Mutations in a minibinder against the Hpt protein of Ferrimonas balearica

Target Hpt sequence: MTDRINVDYFYKEVCDSDYDFMLKTINGFNEYSLSILNTLRELSEPQNKDRQEAVQLIHMFCGSIGLLGFAEQAHELSQFENQLRQGTVQYDESLHNNVSRLVRAVSTELDKYLSIIKRRKDVW

Starting binder, 75 residues: QPPTAQELLDMTNAAMAEYIAAKAAGEEGKEIAKEALIRFFQTLLQYAEQARKDNREREAREAAEEEGGGESSRQ

The binder lays two helices across a mostly helical site. The middle of the site is largely hydrophobic and includes target F21, F29, Y32, M60, L67 and L68. An acidic loop carrying target D16 and D18 lies at one end, and the polar target residues T39, E42, Q47 and N48 lie at the other. Binder helix 2 supplies most of the contacts.

Every structure and binding effect described here is predicted by computation, not measured. Each candidate is built on and compared with the template, the best design so far.

Candidate 1. F41W and A48Y enlarge two side chains on helix 2. Binder F41 sits among target T25, F29, Y32 and L68, and binder A48 rests against target I36. The predicted effect is strongly negative, and the starting design remains the template. No reliable bound structure emerges. Crowding is a plausible cause, but either mutation could be responsible.

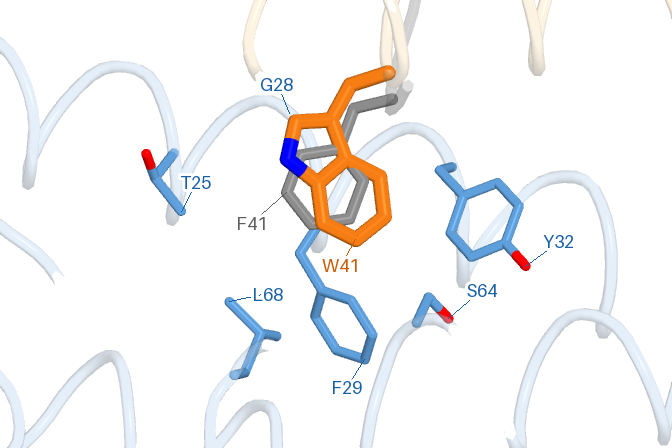
F41W beside target T25, F29, Y32 and L68, with the old side chain in gray, the new one in orange and target residues in blue. The close-ups each come from a single predicted structure, whose polar contacts are dashed; a bond that most other predictions lack is treated as absent in the text.

Candidate 2. K30H replaces a helix 2 lysine that forms a salt bridge with target D16. The predicted effect is negative, so the lysine stays. Histidine still touches D16, but the bridge disappears, and binder F40 and F41 lose contact with target L67 and F29, respectively. A shorter, mostly uncharged side chain probably suits the acidic loop less well.

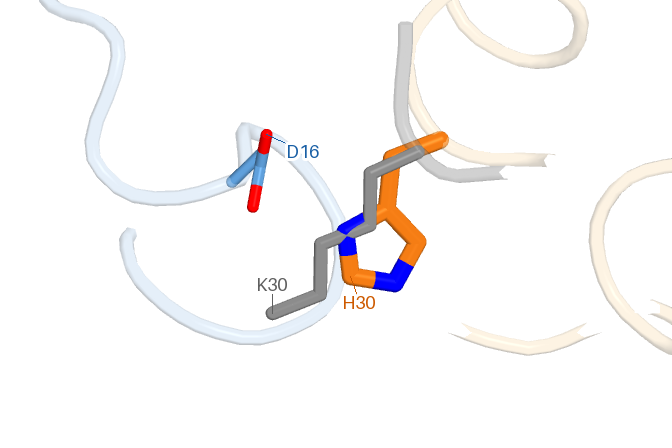
K30H next to target D16.

Candidate 3. R52L changes the arginine farther along helix 2 that pairs with target E42. The predicted effect is neutral, and the template is unchanged. Leucine lies against target T39 and E42. Either the salt bridge contributes little or the new packing makes up for it.

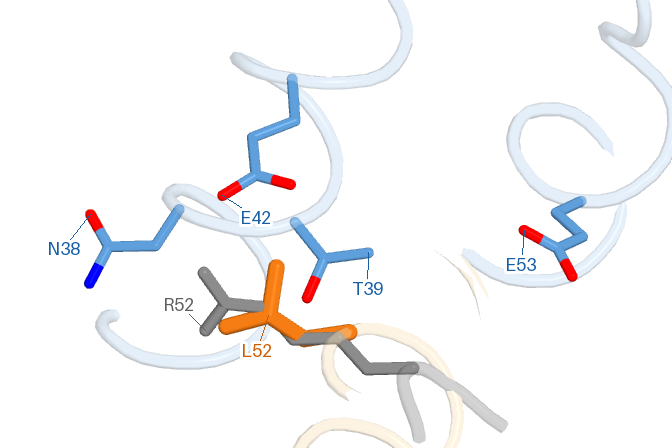
R52L with target N38, T39, E42 and E53.

Candidate 4. L37Y puts an aromatic ring where a helix 2 leucine touches target F21 and L67. Its predicted effect is negative, and it is dropped. The binder's placement is too uncertain to assign new contacts. Tyrosine may be too bulky or too polar for this hydrophobic patch.

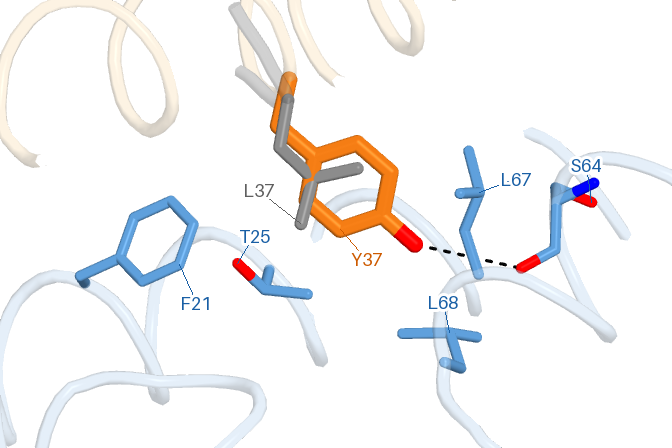
L37Y among target F21, T25, L67 and L68.

Candidate 5. F40R swaps the helix 2 phenylalanine lying against target S64 and L67 for arginine. Here the predicted effect is strongly negative, and the template keeps F40. The complex cannot be modelled with confidence. A likely cost is the loss of ring packing, together with a charge placed beside a nonpolar side chain.

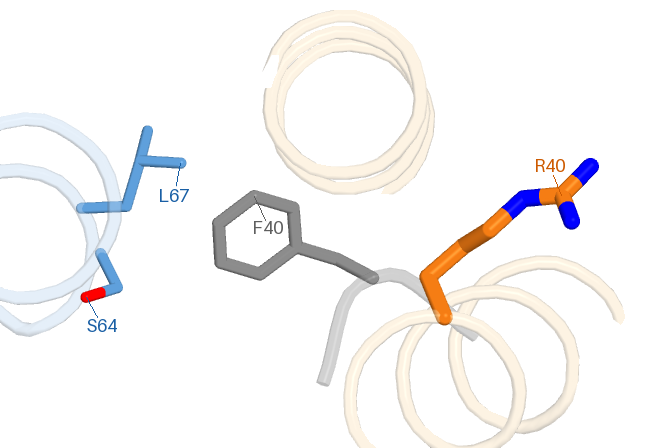
F40R facing target S64 and L67.

Candidate 6. F41R makes the same substitution one position along, at the ring surrounded by target T25, F29, Y32 and L68. The predicted effect is again strongly negative, and the mutation is discarded. No dependable binding arrangement appears. This pocket has no acidic side chain, so arginine would presumably give up its surrounding water without gaining a partner.

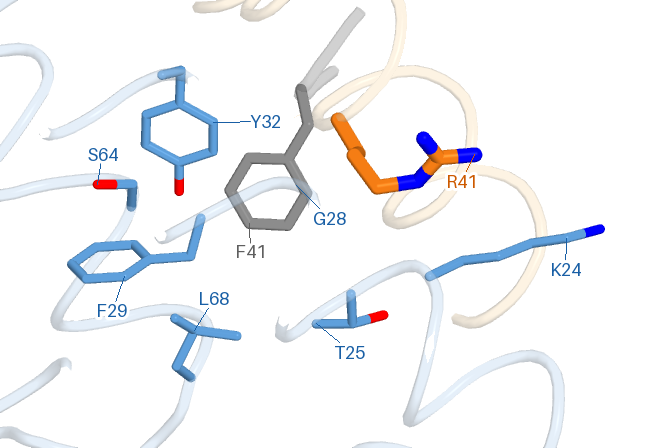
F41R amid target T25, G28, F29, Y32 and L68.

Candidate 7. K30Y and K34A remove both lysines facing the acidic loop. Binder K30 pairs with target D16, while binder K34 bridges to target D16 and D18 and leans on target F21. Together they have a strongly negative predicted effect, and neither is kept. The bound structure is uncertain. Loss of charge pairing is a reasonable explanation, though each mutation's share is unknown.

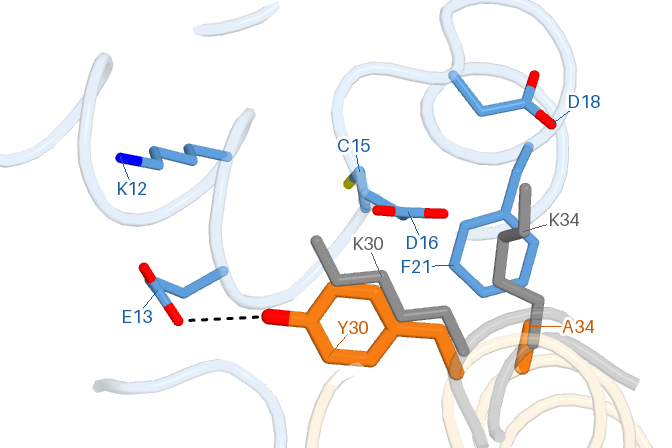
K30Y and K34A near target D16, D18 and F21.

Candidate 8. K34Y alters only the lysine that reaches target D16, D18 and F21. The predicted effect is strongly negative, leaving the template as it is. The model offers no trustworthy new contacts. Tyrosine could in principle pack with F21, but it lacks the positive charge that the aspartates seem to call for, even with binder K30 still present.

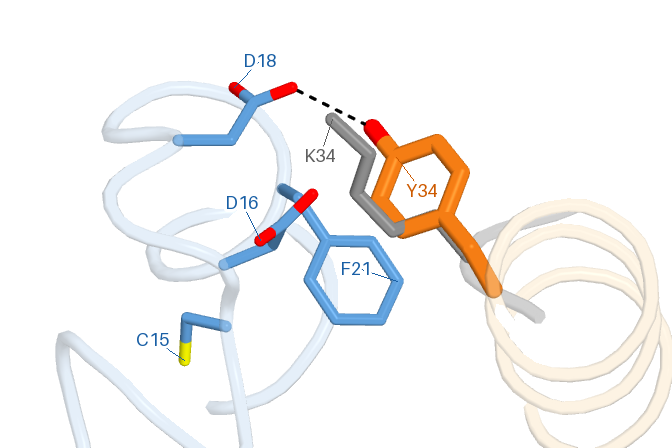
K34Y with target C15, D16, D18 and F21.

Candidate 9. F40E places an acid at the binder position touching target S64 and L67, and R52M replaces the partner of target E42. The pair's predicted effect is strongly negative, and both are set aside. The binder has no well-defined placement. F40E is the likelier cause, since position 40 also fares badly with arginine while position 52 accepts leucine, but this candidate does not separate them.

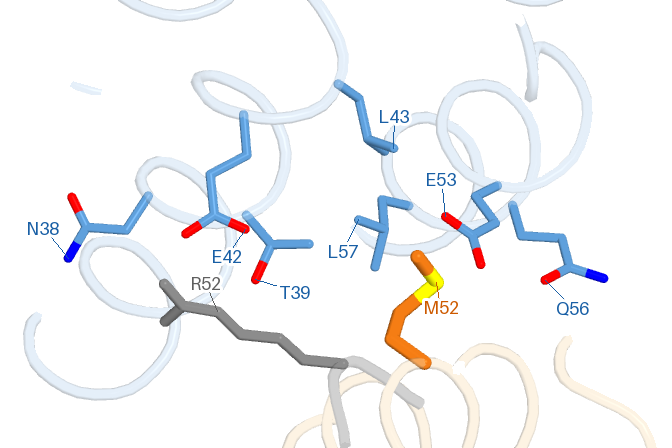
R52M near target N38, T39, E42 and E53.

Candidate 10. R52Y exchanges the arginine bridging to target E42 for tyrosine. With a neutral predicted effect, it does not displace the template. The ring only grazes target T39 and E42. Since little packing replaces the lost salt bridge, the bridge itself probably matters little.

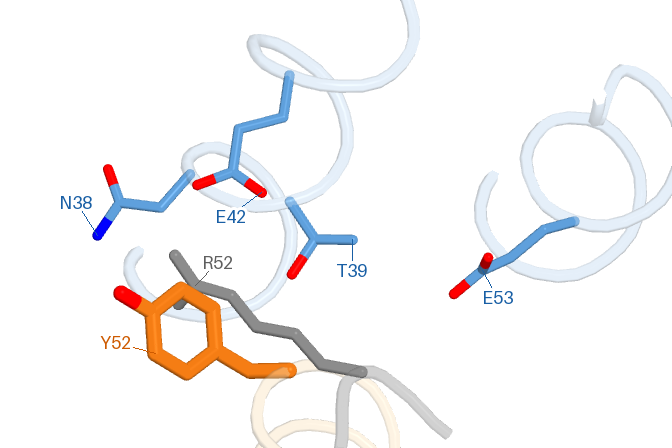
R52Y alongside target N38, T39, E42 and E53.

Candidate 11. E59L changes a glutamate late in helix 2 that has no persistent contact with the target. The predicted effect is strongly positive, and this candidate becomes the template. Leucine packs against target Q47. Elsewhere, binder K34 adds packing with target D18, binder F40 reaches target M60, and the backbone of binder A48 hydrogen-bonds to target T39. Binder L9, L37 and F41 lose touch with target M60, L67 and F29, respectively. The gain may come from extending the interface, from removing a negative charge near an acid-rich target, or from both.

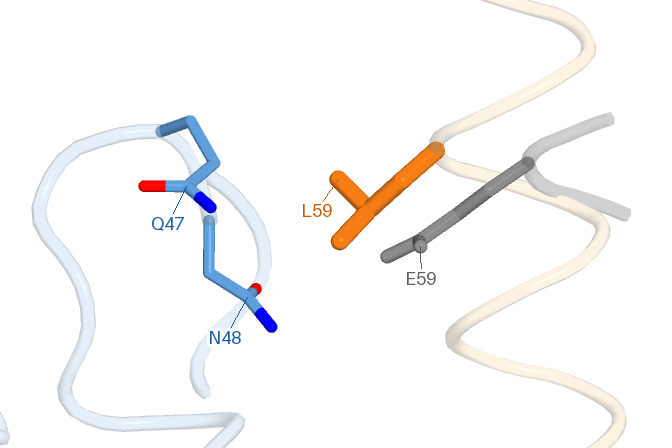
E59L beside target Q47 and N48.

Candidate 12. Y19F removes the hydroxyl from a helix 1 tyrosine resting on target L67, and K34A shortens the lysine that engages target D16, D18 and F21. The predicted effect is strongly negative, so the E59L template stands. No convincing complex results. The earlier changes at binder position 34 point toward K34A, although a cost from Y19F cannot be excluded.

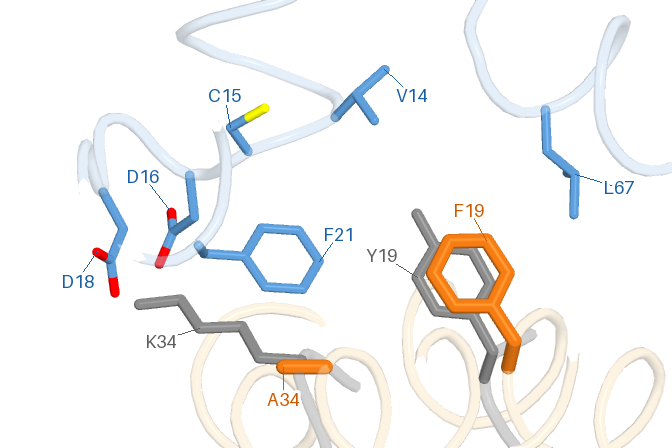
K34A and Y19F with target D16, D18, F21 and L67.

Candidate 13. L45K introduces a charge in the middle of helix 2, where leucine contacts target E31 and Y32. The predicted effect is positive, and L45K joins E59L in the template. Lysine keeps the Y32 contact and forms a salt bridge with target E31, while binder A48 picks up target S35. Lysine seems to suit this mixed surface, offering its hydrocarbon stem to the ring and its charged tip to the acid.

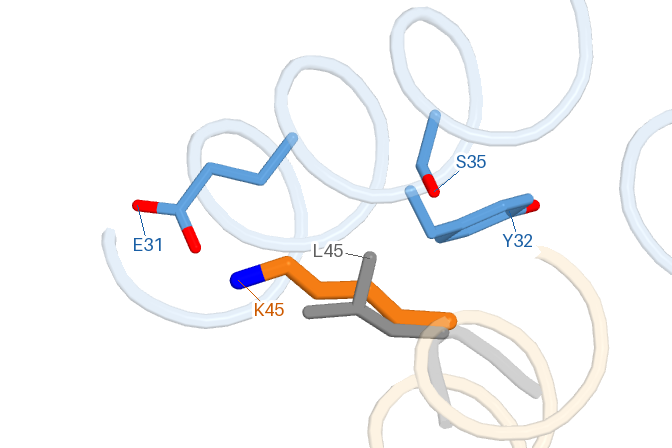
L45K against target E31, Y32 and S35.

Candidate 14. K34L substitutes a hydrophobic side chain for the lysine that touches target F21 and pairs with target D16 and D18. The predicted effect is strongly negative, and K34 is retained. Leucine settles against target F21 and K24, leaving the aspartates behind. Binder L9 regains target M60, and binder E31 no longer sits close to the like charge of target D16. Those changes apparently cannot offset the missing salt bridges, which fits every other replacement of this lysine.

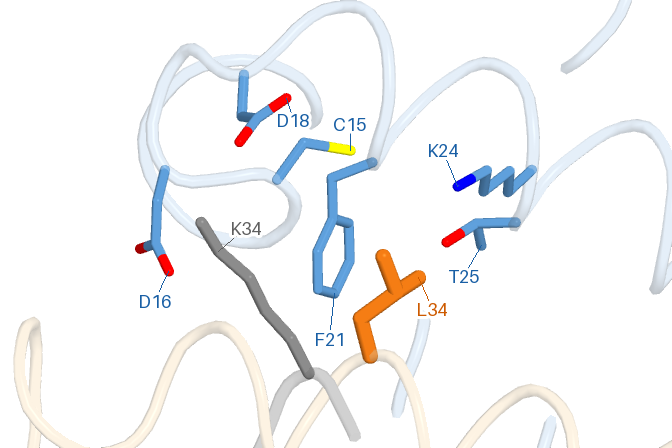
K34L near target D16, D18, F21 and K24.

Candidate 15. Q1S changes the binder's N-terminal residue, which makes no lasting target contact, and L44G removes a helix 2 side chain touching target Y32, I36 and M60. Their predicted effect is strongly positive, and both enter the template. Serine also stays free of the target, and glycine only brushes Y32 and M60. Binder F40 now meets target Y32, and binder F41 recovers target F29 and L68. Removing the leucine may let these rings seat better, despite glycine's usual cost to helix stability. Location favors L44G as the cause, but neither mutation is tested alone.

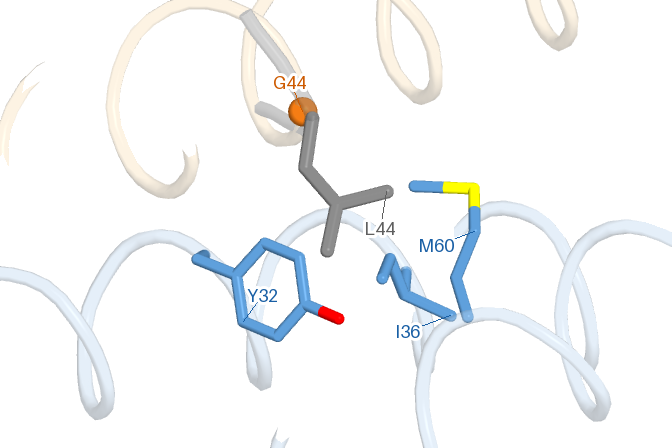
L44G opposite target Y32, I36 and M60.

Candidate 16. A51V enlarges a helix 2 alanine touching target E53, and R52L replaces an arginine that now lies along target N38, T39 and E42. The predicted effect is neutral overall, and neither is carried forward. Valine contacts target T39 and E53, and leucine contacts T39 and E42. Binder E49 gains a hydrogen bond to target S35, while binder R58 comes up against the like-charged target R51. Binder F41 loses target L68, and binder K45 loses its bridge to target E31 and its backbone bond to S35. Gains and losses may roughly cancel.

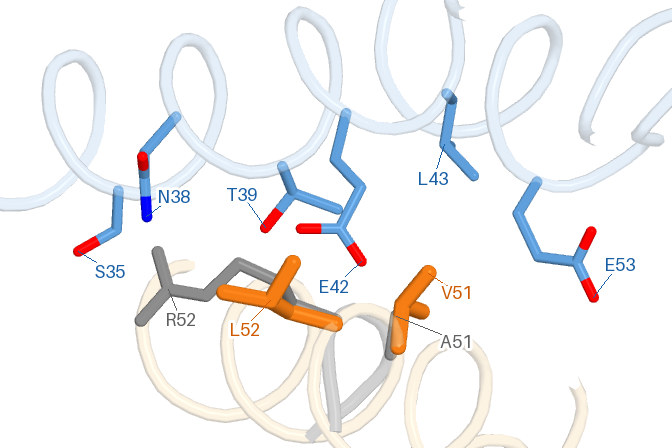
R52L and A51V with target T39, E42 and E53.

Candidate 17. R52K keeps the positive charge at the binder position touching target N38, T39 and E42. Once more the predicted effect is neutral, and the template holds. Lysine retains contact with T39 and E42, while target S35 trades its contacts with binder K45 for a hydrogen bond to binder E49. As with leucine and tyrosine, side-chain identity appears to matter little here.

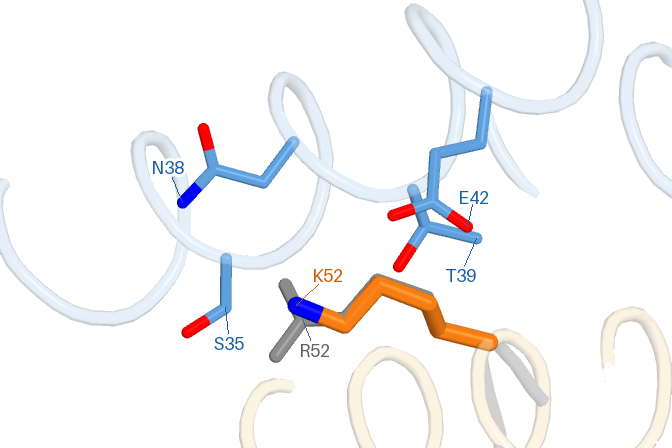
R52K beside target S35, N38, T39 and E42.

The best design overall is candidate 15, which carries Q1S, L44G, L45K and E59L. Relative to the start, their combined predicted effect is strongly positive, and the interface is modelled with confidence.

Final binder: SPPTAQELLDMTNAAMAEYIAAKAAGEEGKEIAKEALIRFFQTGKQYAEQARKDNRERLAREAAEEEGGGESSRQ

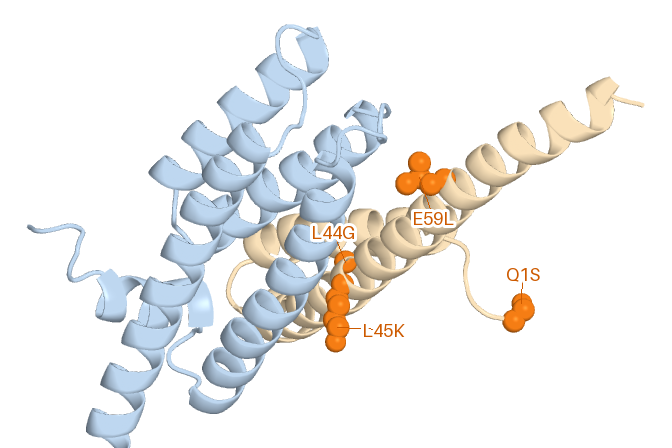
The whole final complex, with the target in pale blue, the binder in pale orange and side chains that differ from the start as orange spheres.

Against this target, the predictions favor a helix with a hydrophobic center and well-placed positive charges. At the acidic loop, they favor lysine at binder positions 30 and 34, facing target D16 and D18. Every candidate lacking K34 fares far worse, and histidine is an inferior substitute for K30.

In the center, they favor leucine at binder position 37, against target F21, and phenylalanine at 40 and 41, around target F29, Y32, S64 and L68. Charged replacements for those rings are disfavored, as are tyrosine at 37 and the combined bulk of F41W and A48Y. Glycine at binder position 44, tested only alongside Q1S, is preferred to leucine, perhaps because it leaves the rings room.

Farther along, the predictions favor lysine at binder position 45, beside target E31 and Y32, and leucine over glutamate at 59, beside target Q47. Binder position 52 allows a choice, with arginine, lysine, leucine and tyrosine all giving similar predicted binding.